Researcher: The target is a bacterial PIN domain nuclease, with this sequence: MKLRHLLDTVIFVDHLNGIALATAWLGSVPDGQAAISAVTRAEVLVGTDEGDRPSVLSLLGKYPCLPVTVEVADRAAGMRQRHGWKLPGAFQAALAEEHGLRLVTRNTKDFSPEKHAFVLVPYKL

The starting minibinder is: SEEKEKEQEKLFVQMFEVAHNNFKETVKEELEAAEKGDPEEAKKNILASLKNFIKFIEAQEKERGKGKDAKKYKKALDLYQKILDSN

This is the structural model for those sequences.
Amino acid sequence: MKLRHLLDTVIFVDHLNGIALATAWLGSVPDGQAAISAVTRAEVLVGTDEGDRPSVLSLLGKYPCLPVTVEVADRAAGMRQRHGWKLPGAFQAALAEEHGLRLVTRNTKDFSPEKHAFVLVPYKL
Amino acid sequence: SEEKEKEQEKLFVQMFEVAHNNFKETVKEELEAAEKGDPEEAKKNILASLKNFIKFIEAQEKERGKGKDAKKYKKALDLYQKILDSN
């Protein structure tokens, strides 16, 4: 199965906060179609209490974690220069572009699907 | 209670719409890719995504039950199952 999606941090935060729409979107994605970045993995874990850590690690472990390479970093620097995105978001966009993936996010202030074809907004709150 | 049943029905419909939109986007992407690549690979990916969508919705029906509004989506599910069964 070919990867299609790179999941932004906000999707996991929504799911872990009990937002059913996020749970539905994640559950509707066929196995092997979604990946995460090391950025998303770190950001989710930063916000995770010790008691929840095993279950959150199990959740994140369902997804291949794409590495941040020199090529991705160079792309992210260019994206920050062109768009003014903060580096975490620029790394997400750079990884999505490098791997030909849709960045799945609700952050439309930075990632407008009208301006950026690689953006997928999976649900609205 | 009747209130809790209505909340579960509303949640089911929202979950159906989200999952259905994801499936439709997958189809759109696969059809676009088929113009430049392998149409048989696109067909295989669409069918796998359709199978996953039906499986997810069936699991939600079992867990949450349907309701009056869920019946509006029954025709689409029946059509999708027929498409899957034919391929």
């Amino acid at each position: 199965m070919k990867l299609r999606h790179l999941l932004d941090t906000v999707i996991f935060v929504d799911h872990l906060n009990g937002i059913a729409l996020a749970t539905a979107w994640l559950g509707s994605v066929p196995d092997g179609q979604a990946a995460i970045s090391a950025v998303t993995r770190a950001e989710v874990l930063v916000g995770t209490d010790e008691g929840d850590r095993p279950s959150v690690l199990s959740l994140l472990g369902k997804y291949p974690c794409l590495p941040v390479t020199v090529e991705v970093a160079d792309r992210a620097a260019g994206m920050r220069q062109r768009h003014g995105w903060k580096l975490p978001g620029a790394f997400q966009a750079a990884l999505a572009e490098e791997h030909g993936l849709r960045l799945v996010t609700r952050n439309t202030k930075d990632f407008s699907p009208e301006k950026h074809a690689f953006v997928l907004v999976p649900y609205k709150l | 209670s009747e209130e809790k049943e209505k909340e579960q029905e509303k949640l089911f419909v929202q979950m159906f719409e989200v999952a259905h939109n994801n499936f439709k986007e997958t189809v759109k992407e696969e059809l676009e890719a088929a113009e430049k690549g392998d149409p048989e690979e696109a067909k295989k990916n669409i069918l796998a995504s359709l199978k996953n969508f039906i499986k997810f919705i069936e699991a939600q029906e079992k867990e949450r039950g349907k309701g009056k509004d869920a019946k509006k989506y029954k025709k689409a599910l029946d059509l999708y199952q027929k498409i899957l069964d034919s391929n």

Everything said here about structures and binding comes from computed predictions, not from measurements.

What does Asp69→Lys do to the binder?

Modeller: Predicted binding is unchanged. Position 69 is on the binder's third helix, and neither side chain makes a lasting contact with the target, so the reversed charge has no obvious partner to attract or repel. The starting design remains our reference, the best design so far and the one each mutant is built on.

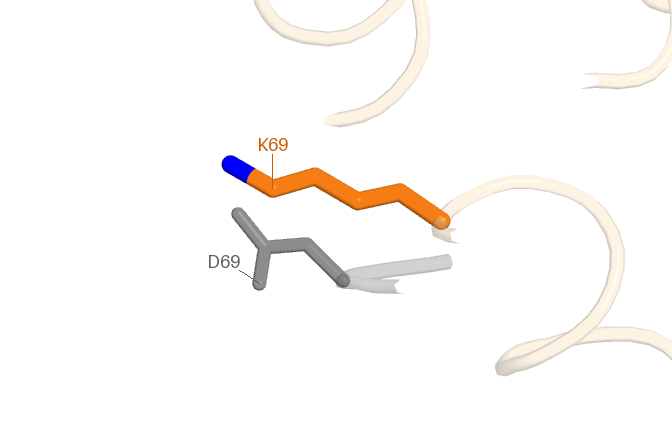
Asp69→Lys, with the old side chain in gray and the new one in orange; target residues are blue in these close-ups, but none is near enough to appear here. These views use one predicted model apiece and draw its polar contacts as dashes; only those that persist from model to model count as bonds in the text.

Researcher: What about Val18→Trp?

Modeller: That is expected to hurt. Val18, on the binder's first helix, rests against Ala24 and Trp25 in a helix of the target. With tryptophan, the prediction no longer settles on a reliable binding arrangement. A likely reading is that the large indole ring cannot fit where the compact valine does. We keep valine.

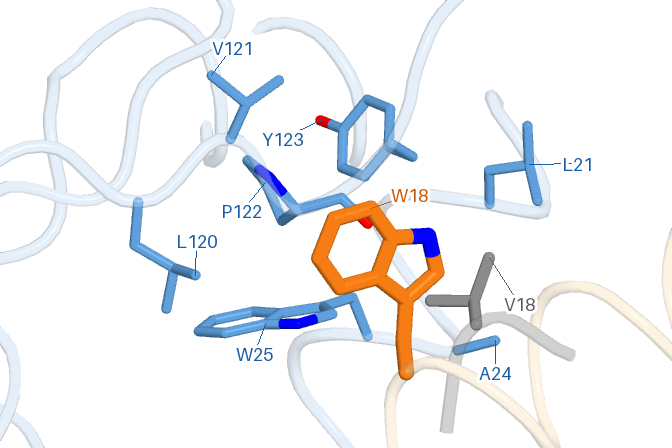
Val18→Trp, shown with target residues including Leu21, Ala24, Trp25 and Tyr123.

Researcher: How does Ala19→Asp fare?

Modeller: Predicted binding is greatly reduced. Ala19, also on the first helix, only grazes the target's Ser28, and the mutant cannot be placed on the target with any certainty. Aspartate may push a charge into a tight space where it loses access to water, and it is also less favorable in a helix than alanine. Alanine stays.

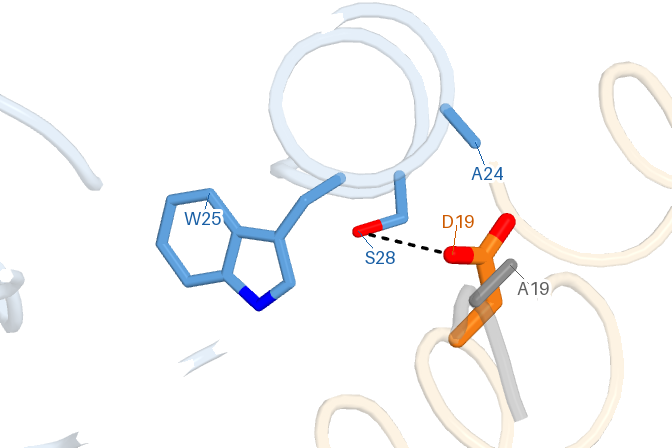
Ala19→Asp beside the target's Ala24, Trp25 and Ser28.

Researcher: And Gln14→Asp?

Modeller: This leaves predicted binding about where it was. Gln14, on the first helix, just brushes the target's Leu21, and so does aspartate. The position probably has enough exposure to water to accommodate a charge. The reference stays as it is.

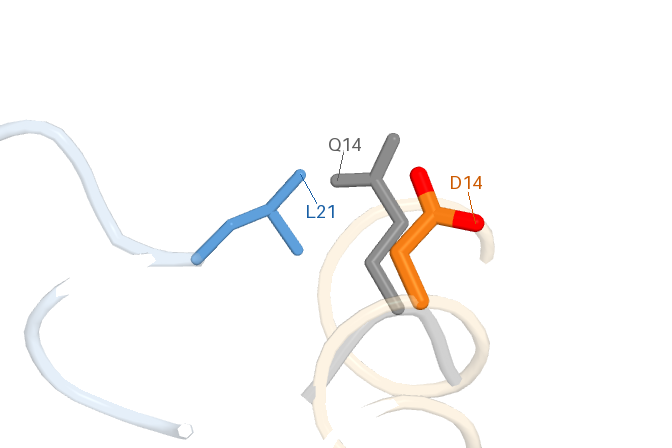
Gln14→Asp next to the target's Leu21.

Researcher: What happens with Phe56→His?

Modeller: Predicted binding is essentially unchanged. Phe56, on the binder's second helix, lies against the target's Ala24 and Gly27, whose small size leaves room for a flat ring. Histidine preserves that packing and adds a hydrogen bond to the backbone of Ala24. Elsewhere, the binder's Glu25 gains a salt bridge to the target's Arg102, while Val18 loses its contact with Ala24. The gains and losses may offset each other, and we keep phenylalanine.

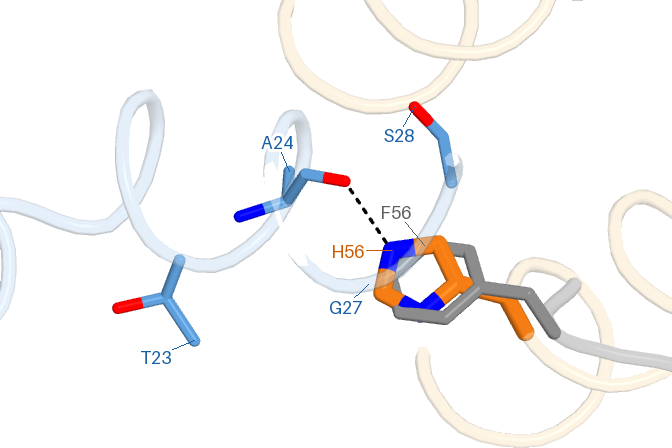
Phe56→His with the target's Thr23, Ala24, Gly27 and Ser28.

Researcher: What does Gln14→Glu give?

Modeller: No real change in predicted binding. Glutamate has nearly the shape of glutamine and makes the same glancing contact with the target's Leu21, a hydrocarbon side chain that offers its charge no partner. It is not carried forward.

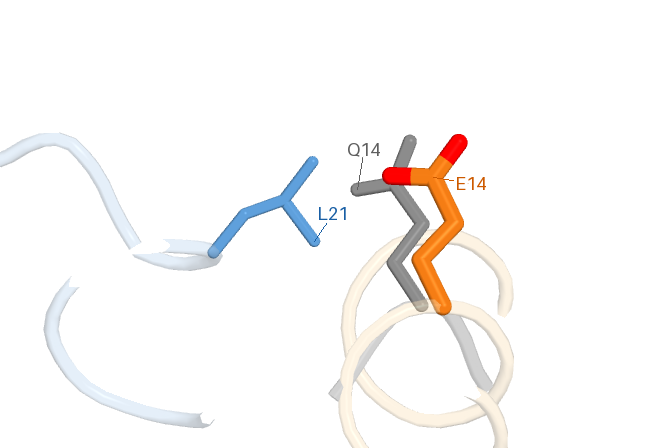
Gln14→Glu near the target's Leu21.

Researcher: How about Val18→Phe?

Modeller: It is predicted to weaken binding sharply. Valine's fit against the target's Ala24 and Trp25 gives way to a complex with no dependable arrangement, as with tryptophan. Both replacements are hydrophobic, so the trouble is probably their size or shape. Phenylalanine does worse despite being the smaller of the two, which the contacts do not explain. Valine remains.

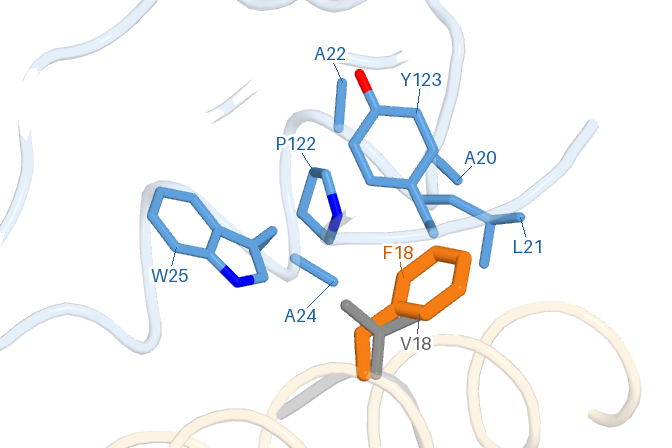
Val18→Phe, with the mutant laid onto the reference's pose, among target residues including Leu21, Ala24, Trp25 and Tyr123.

Researcher: What is the effect of Glu29→Arg?

Modeller: Predicted binding holds about steady. Glu29, on the first helix, forms a salt bridge with Arg102 on a strand of the target. Arginine gives that up and lies against the target's Arg4, bringing like charges together. That sounds costly, but water screens exposed charges, and the new packing may compensate. We keep glutamate.

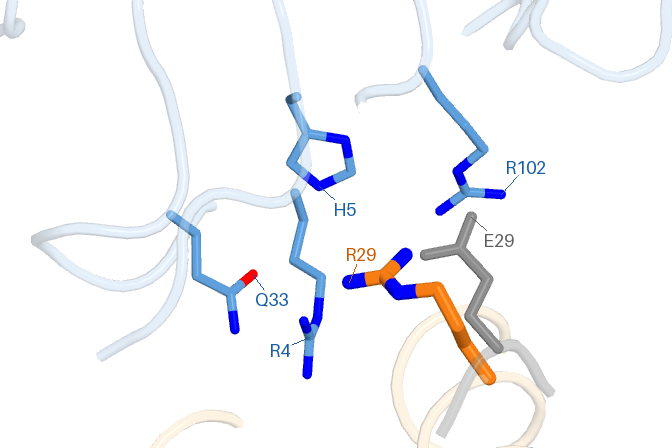
Glu29→Arg with the target's Arg4, His5, Gln33 and Arg102.

Researcher: And Glu30→Ala?

Modeller: The mutant is level with the reference in predicted binding. The binder's Glu30 pairs with Arg4 in a loop of the target, whereas alanine has no persistent contact there. This salt bridge seems to contribute little by itself, perhaps because both partners are about as well satisfied by water. The mutation is set aside.

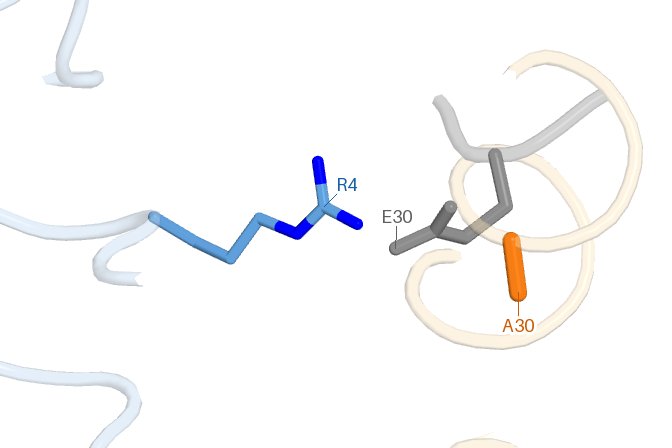
Glu30→Ala beside the target's Arg4.

Researcher: What comes of Glu29→Pro?

Modeller: It is expected neither to help nor to hurt. The salt bridge to the target's Arg102 disappears, and proline sits against Arg4. Proline usually disturbs a helix because it lacks a backbone amide hydrogen, and the contacts do not show why it is tolerated here. Together with the arginine mutant, it suggests that position 29 need not be acidic. The reference still keeps Glu29.

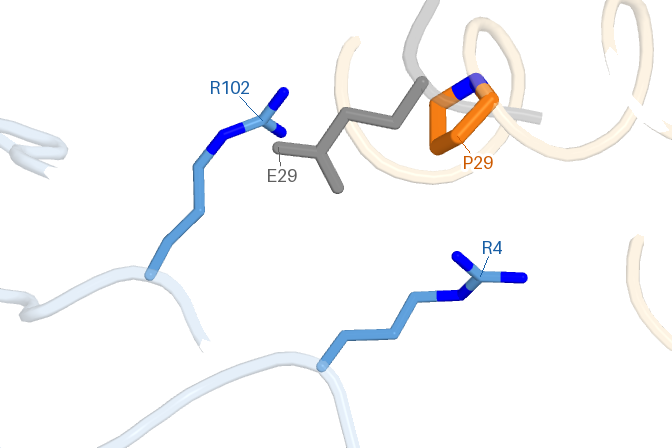
Glu29→Pro with the target's Arg4 and Arg102.

Researcher: What does Ala48→Met do?

Modeller: Predicted binding is about the same. Ala48, on the second helix, scarcely reaches the target's Met1, while the longer methionine settles against it. The end of a chain is often mobile, so packing there may be worth little. We stay with alanine.

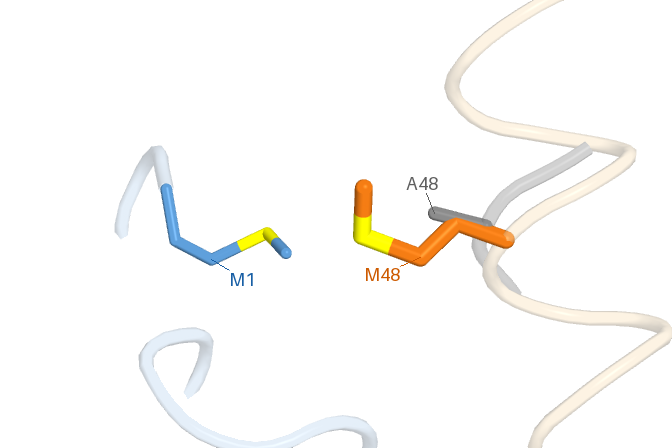
Ala48→Met next to the target's Met1.

Researcher: How does Asn52→Gln fare?

Modeller: Predicted binding is greatly improved. Asn52, on the second helix, hydrogen-bonds to the backbone of the target's Ser28 and touches Pro30. Glutamine carries the same amide on a side chain one carbon longer. It bonds to the backbone of Gly27 instead and lies along Ser28, Val29 and Pro30, where the target's helix turns into a loop. The binder's Ala48 also comes to rest on Pro30.

Backbone groups at the end of a helix often lack partners, and the extra reach plausibly lets glutamine satisfy one while fitting closely against the loop. This mutant becomes the reference.

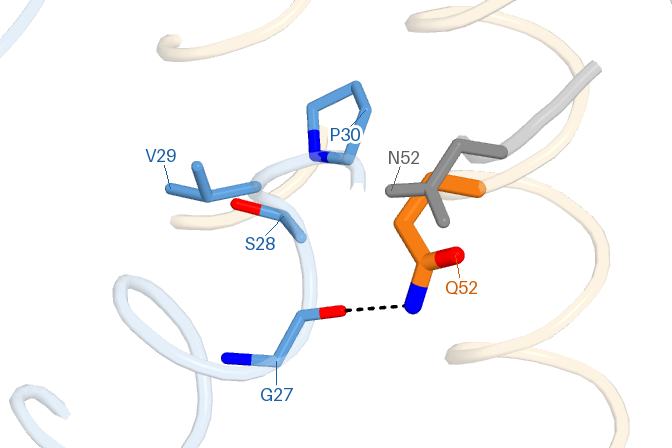
Asn52→Gln with the target's Gly27, Ser28, Val29 and Pro30.

Researcher: What about Asn45→Val?

Modeller: This is predicted to strengthen binding. Asn45, on the second helix, makes only faint contact with the target's Met1, Arg4 and Gln33, whereas valine packs against Arg4. Arginine has a hydrocarbon stem and a flat tip, either of which can accommodate a small nonpolar neighbor. That fit apparently outweighs the loss of the binder's Gln14 contact with Leu21 and its Asn22 hydrogen bond to the Ser28 backbone. The reference now carries both Val45 and Gln52.

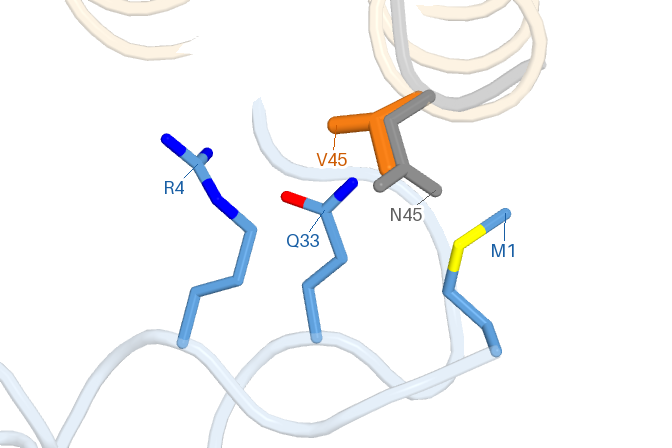
Asn45→Val among the target's Met1, Arg4 and Gln33.

Researcher: And Ala48→Ile?

Modeller: Predicted binding is reduced. In the current reference, Ala48 sits against the target's Pro30. Isoleucine touches both Pro30 and Met1, but the binder's Val45 loses its packing on Arg4. Methionine was tolerated at position 48, though in the starting design, so size alone may not be the cause. Isoleucine's branching near the backbone, or the closer fit of the current reference, could be what unsettles Val45. Alanine is retained.

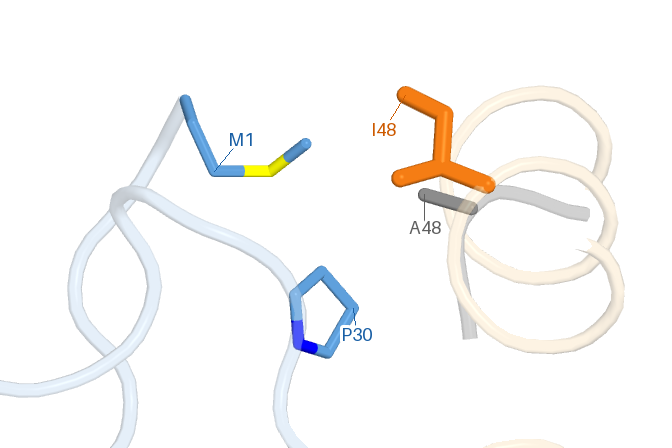
Ala48→Ile with the target's Met1 and Pro30.

Researcher: What does Gln14→Glu do in this reference?

Modeller: Once more, predicted binding is unchanged. Either side chain merely skims the target's Leu21, which supports the view that position 14 is peripheral in both backgrounds. We keep glutamine.

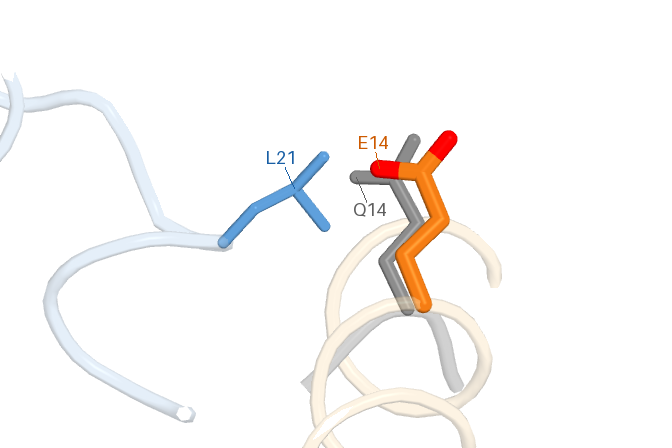
Gln14→Glu in the updated reference, beside the target's Leu21.

Researcher: What happens with Leu31→Ser?

Modeller: It is expected to hurt binding. Neither leucine nor serine at this first-helix position has a sustained contact with the target, so the interface contacts do not account for the result. Leucine favors helices and may help hold the binder's own helices together, support that a small polar serine would not provide. Leucine stays.

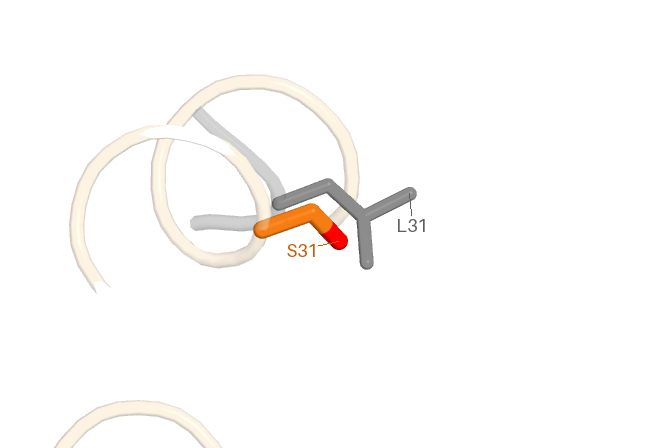
Leu31→Ser, with no target residue close enough to be drawn.

Researcher: How about Gln52→Leu?

Modeller: Predicted binding is reduced by a wide margin. Leucine still lies against the target's Val29 and Pro30, but it cannot hydrogen-bond to the Gly27 backbone, and it no longer covers Ser28. The binder's Met15 also slips off Thr23 and its Val45 off Arg4, although Asn22 regains its bond to the Ser28 backbone. Asparagine has an amide with less reach, and leucine has bulk with no amide, so this site appears to reward glutamine's combination of length and hydrogen bonding. We keep Gln52.

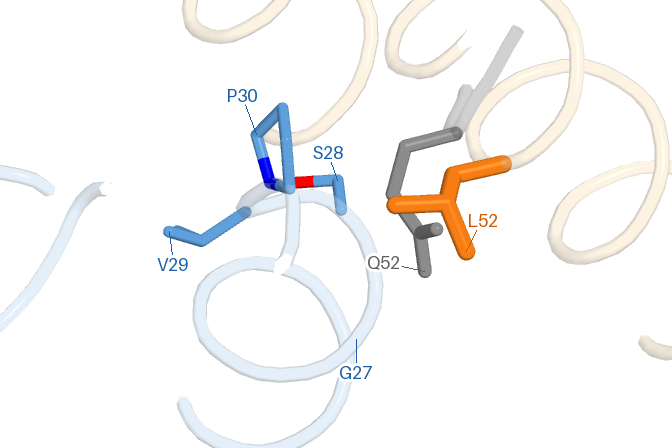
Gln52→Leu with the target's Gly27, Ser28, Val29 and Pro30.

Researcher: And Lys71→Asp?

Modeller: It makes no appreciable difference to predicted binding. Like position 69, this one is on the third helix, and neither residue engages the target, which probably explains why reversing the charge matters so little. The reference is unaltered.

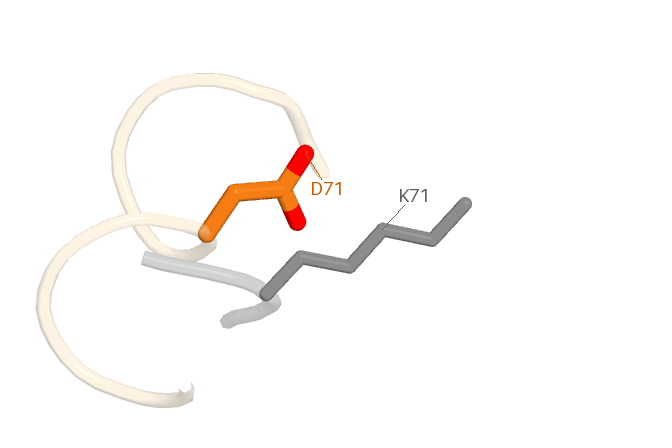
Lys71→Asp, with no target residue near enough to appear.

Researcher: What does Thr26→Trp do?

Modeller: That is predicted to weaken binding severely. Thr26, on the first helix, lightly touches the target's Arg4. Tryptophan reaches Pro30 and Gln33, but the binder's Val45 loses Arg4 and its Gln52 loses its packing on Ser28 and Val29. The large ring seems to act as a wedge, making contacts of its own at the expense of more useful ones. Threonine stays.

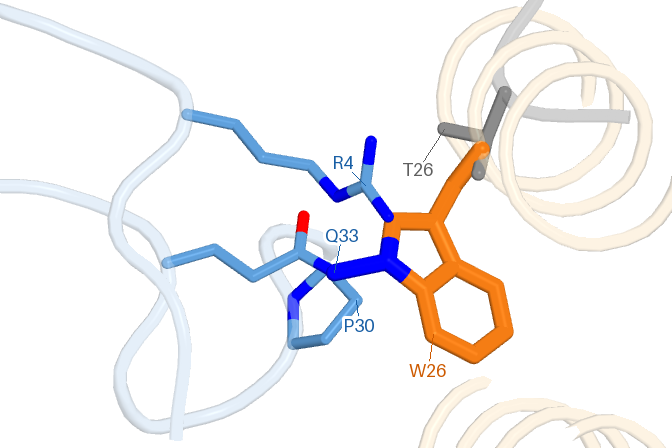
Thr26→Trp with the target's Arg4, Pro30 and Gln33.

Researcher: Which design is best overall?

Modeller: The starting design with Asn52→Gln and Asn45→Val. Its predicted binding is much improved over the start, and its interface is modelled with confidence. The sequence is: SEEKEKEQEKLFVQMFEVAHNNFKETVKEELEAAEKGDPEEAKKVILASLKQFIKFIEAQEKERGKGKDAKKYKKALDLYQKILDSN

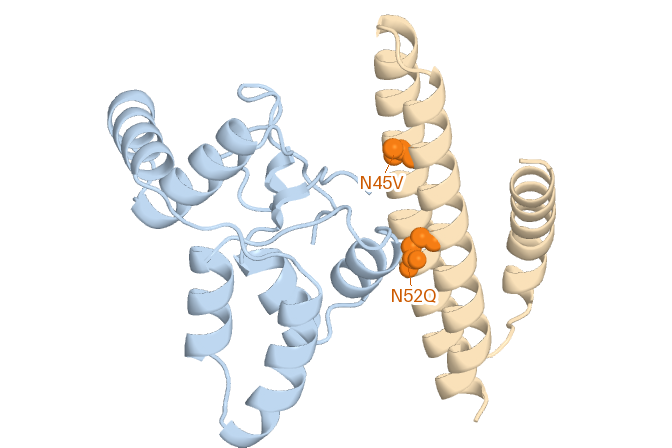
The whole final complex, with the target in pale blue, the binder in pale orange and the side chains that differ from the start as orange spheres.

Researcher: So what does this target want from a binder?

Modeller: The predictions favor a close fit along the target's helix from Ala20 to Ser28 and the loop after it. The clearest preference is for glutamine at binder position 52, long enough to bond to the Gly27 backbone while lying along Ser28, Val29 and Pro30. Nearby, they favor a compact nonpolar valine at 45 against Arg4, and alanine at 48 against Pro30.

On the target's helix, the binder's Val18 fits against Leu21, Ala24 and Trp25. A flat ring at 56 covers Ala24 and Gly27, with phenylalanine and histidine serving about equally. Met15 lies on Ala20, Thr23 and Ala24, and Asn22 touches Trp25 and bonds to Ser28, though no mutant tests either position. Glu29 and Glu30 pair with the target's arginines, but each could be replaced singly in the starting design with little predicted effect. Positions 14, 69 and 71 also tolerate changes of charge.

The predictions argue against large aromatics at 18, aspartate at 19, tryptophan at 26, serine at 31, isoleucine at 48 and leucine at 52. Above all, they disfavor adding bulk that gains a new contact while disturbing the fit of Val45 and Gln52.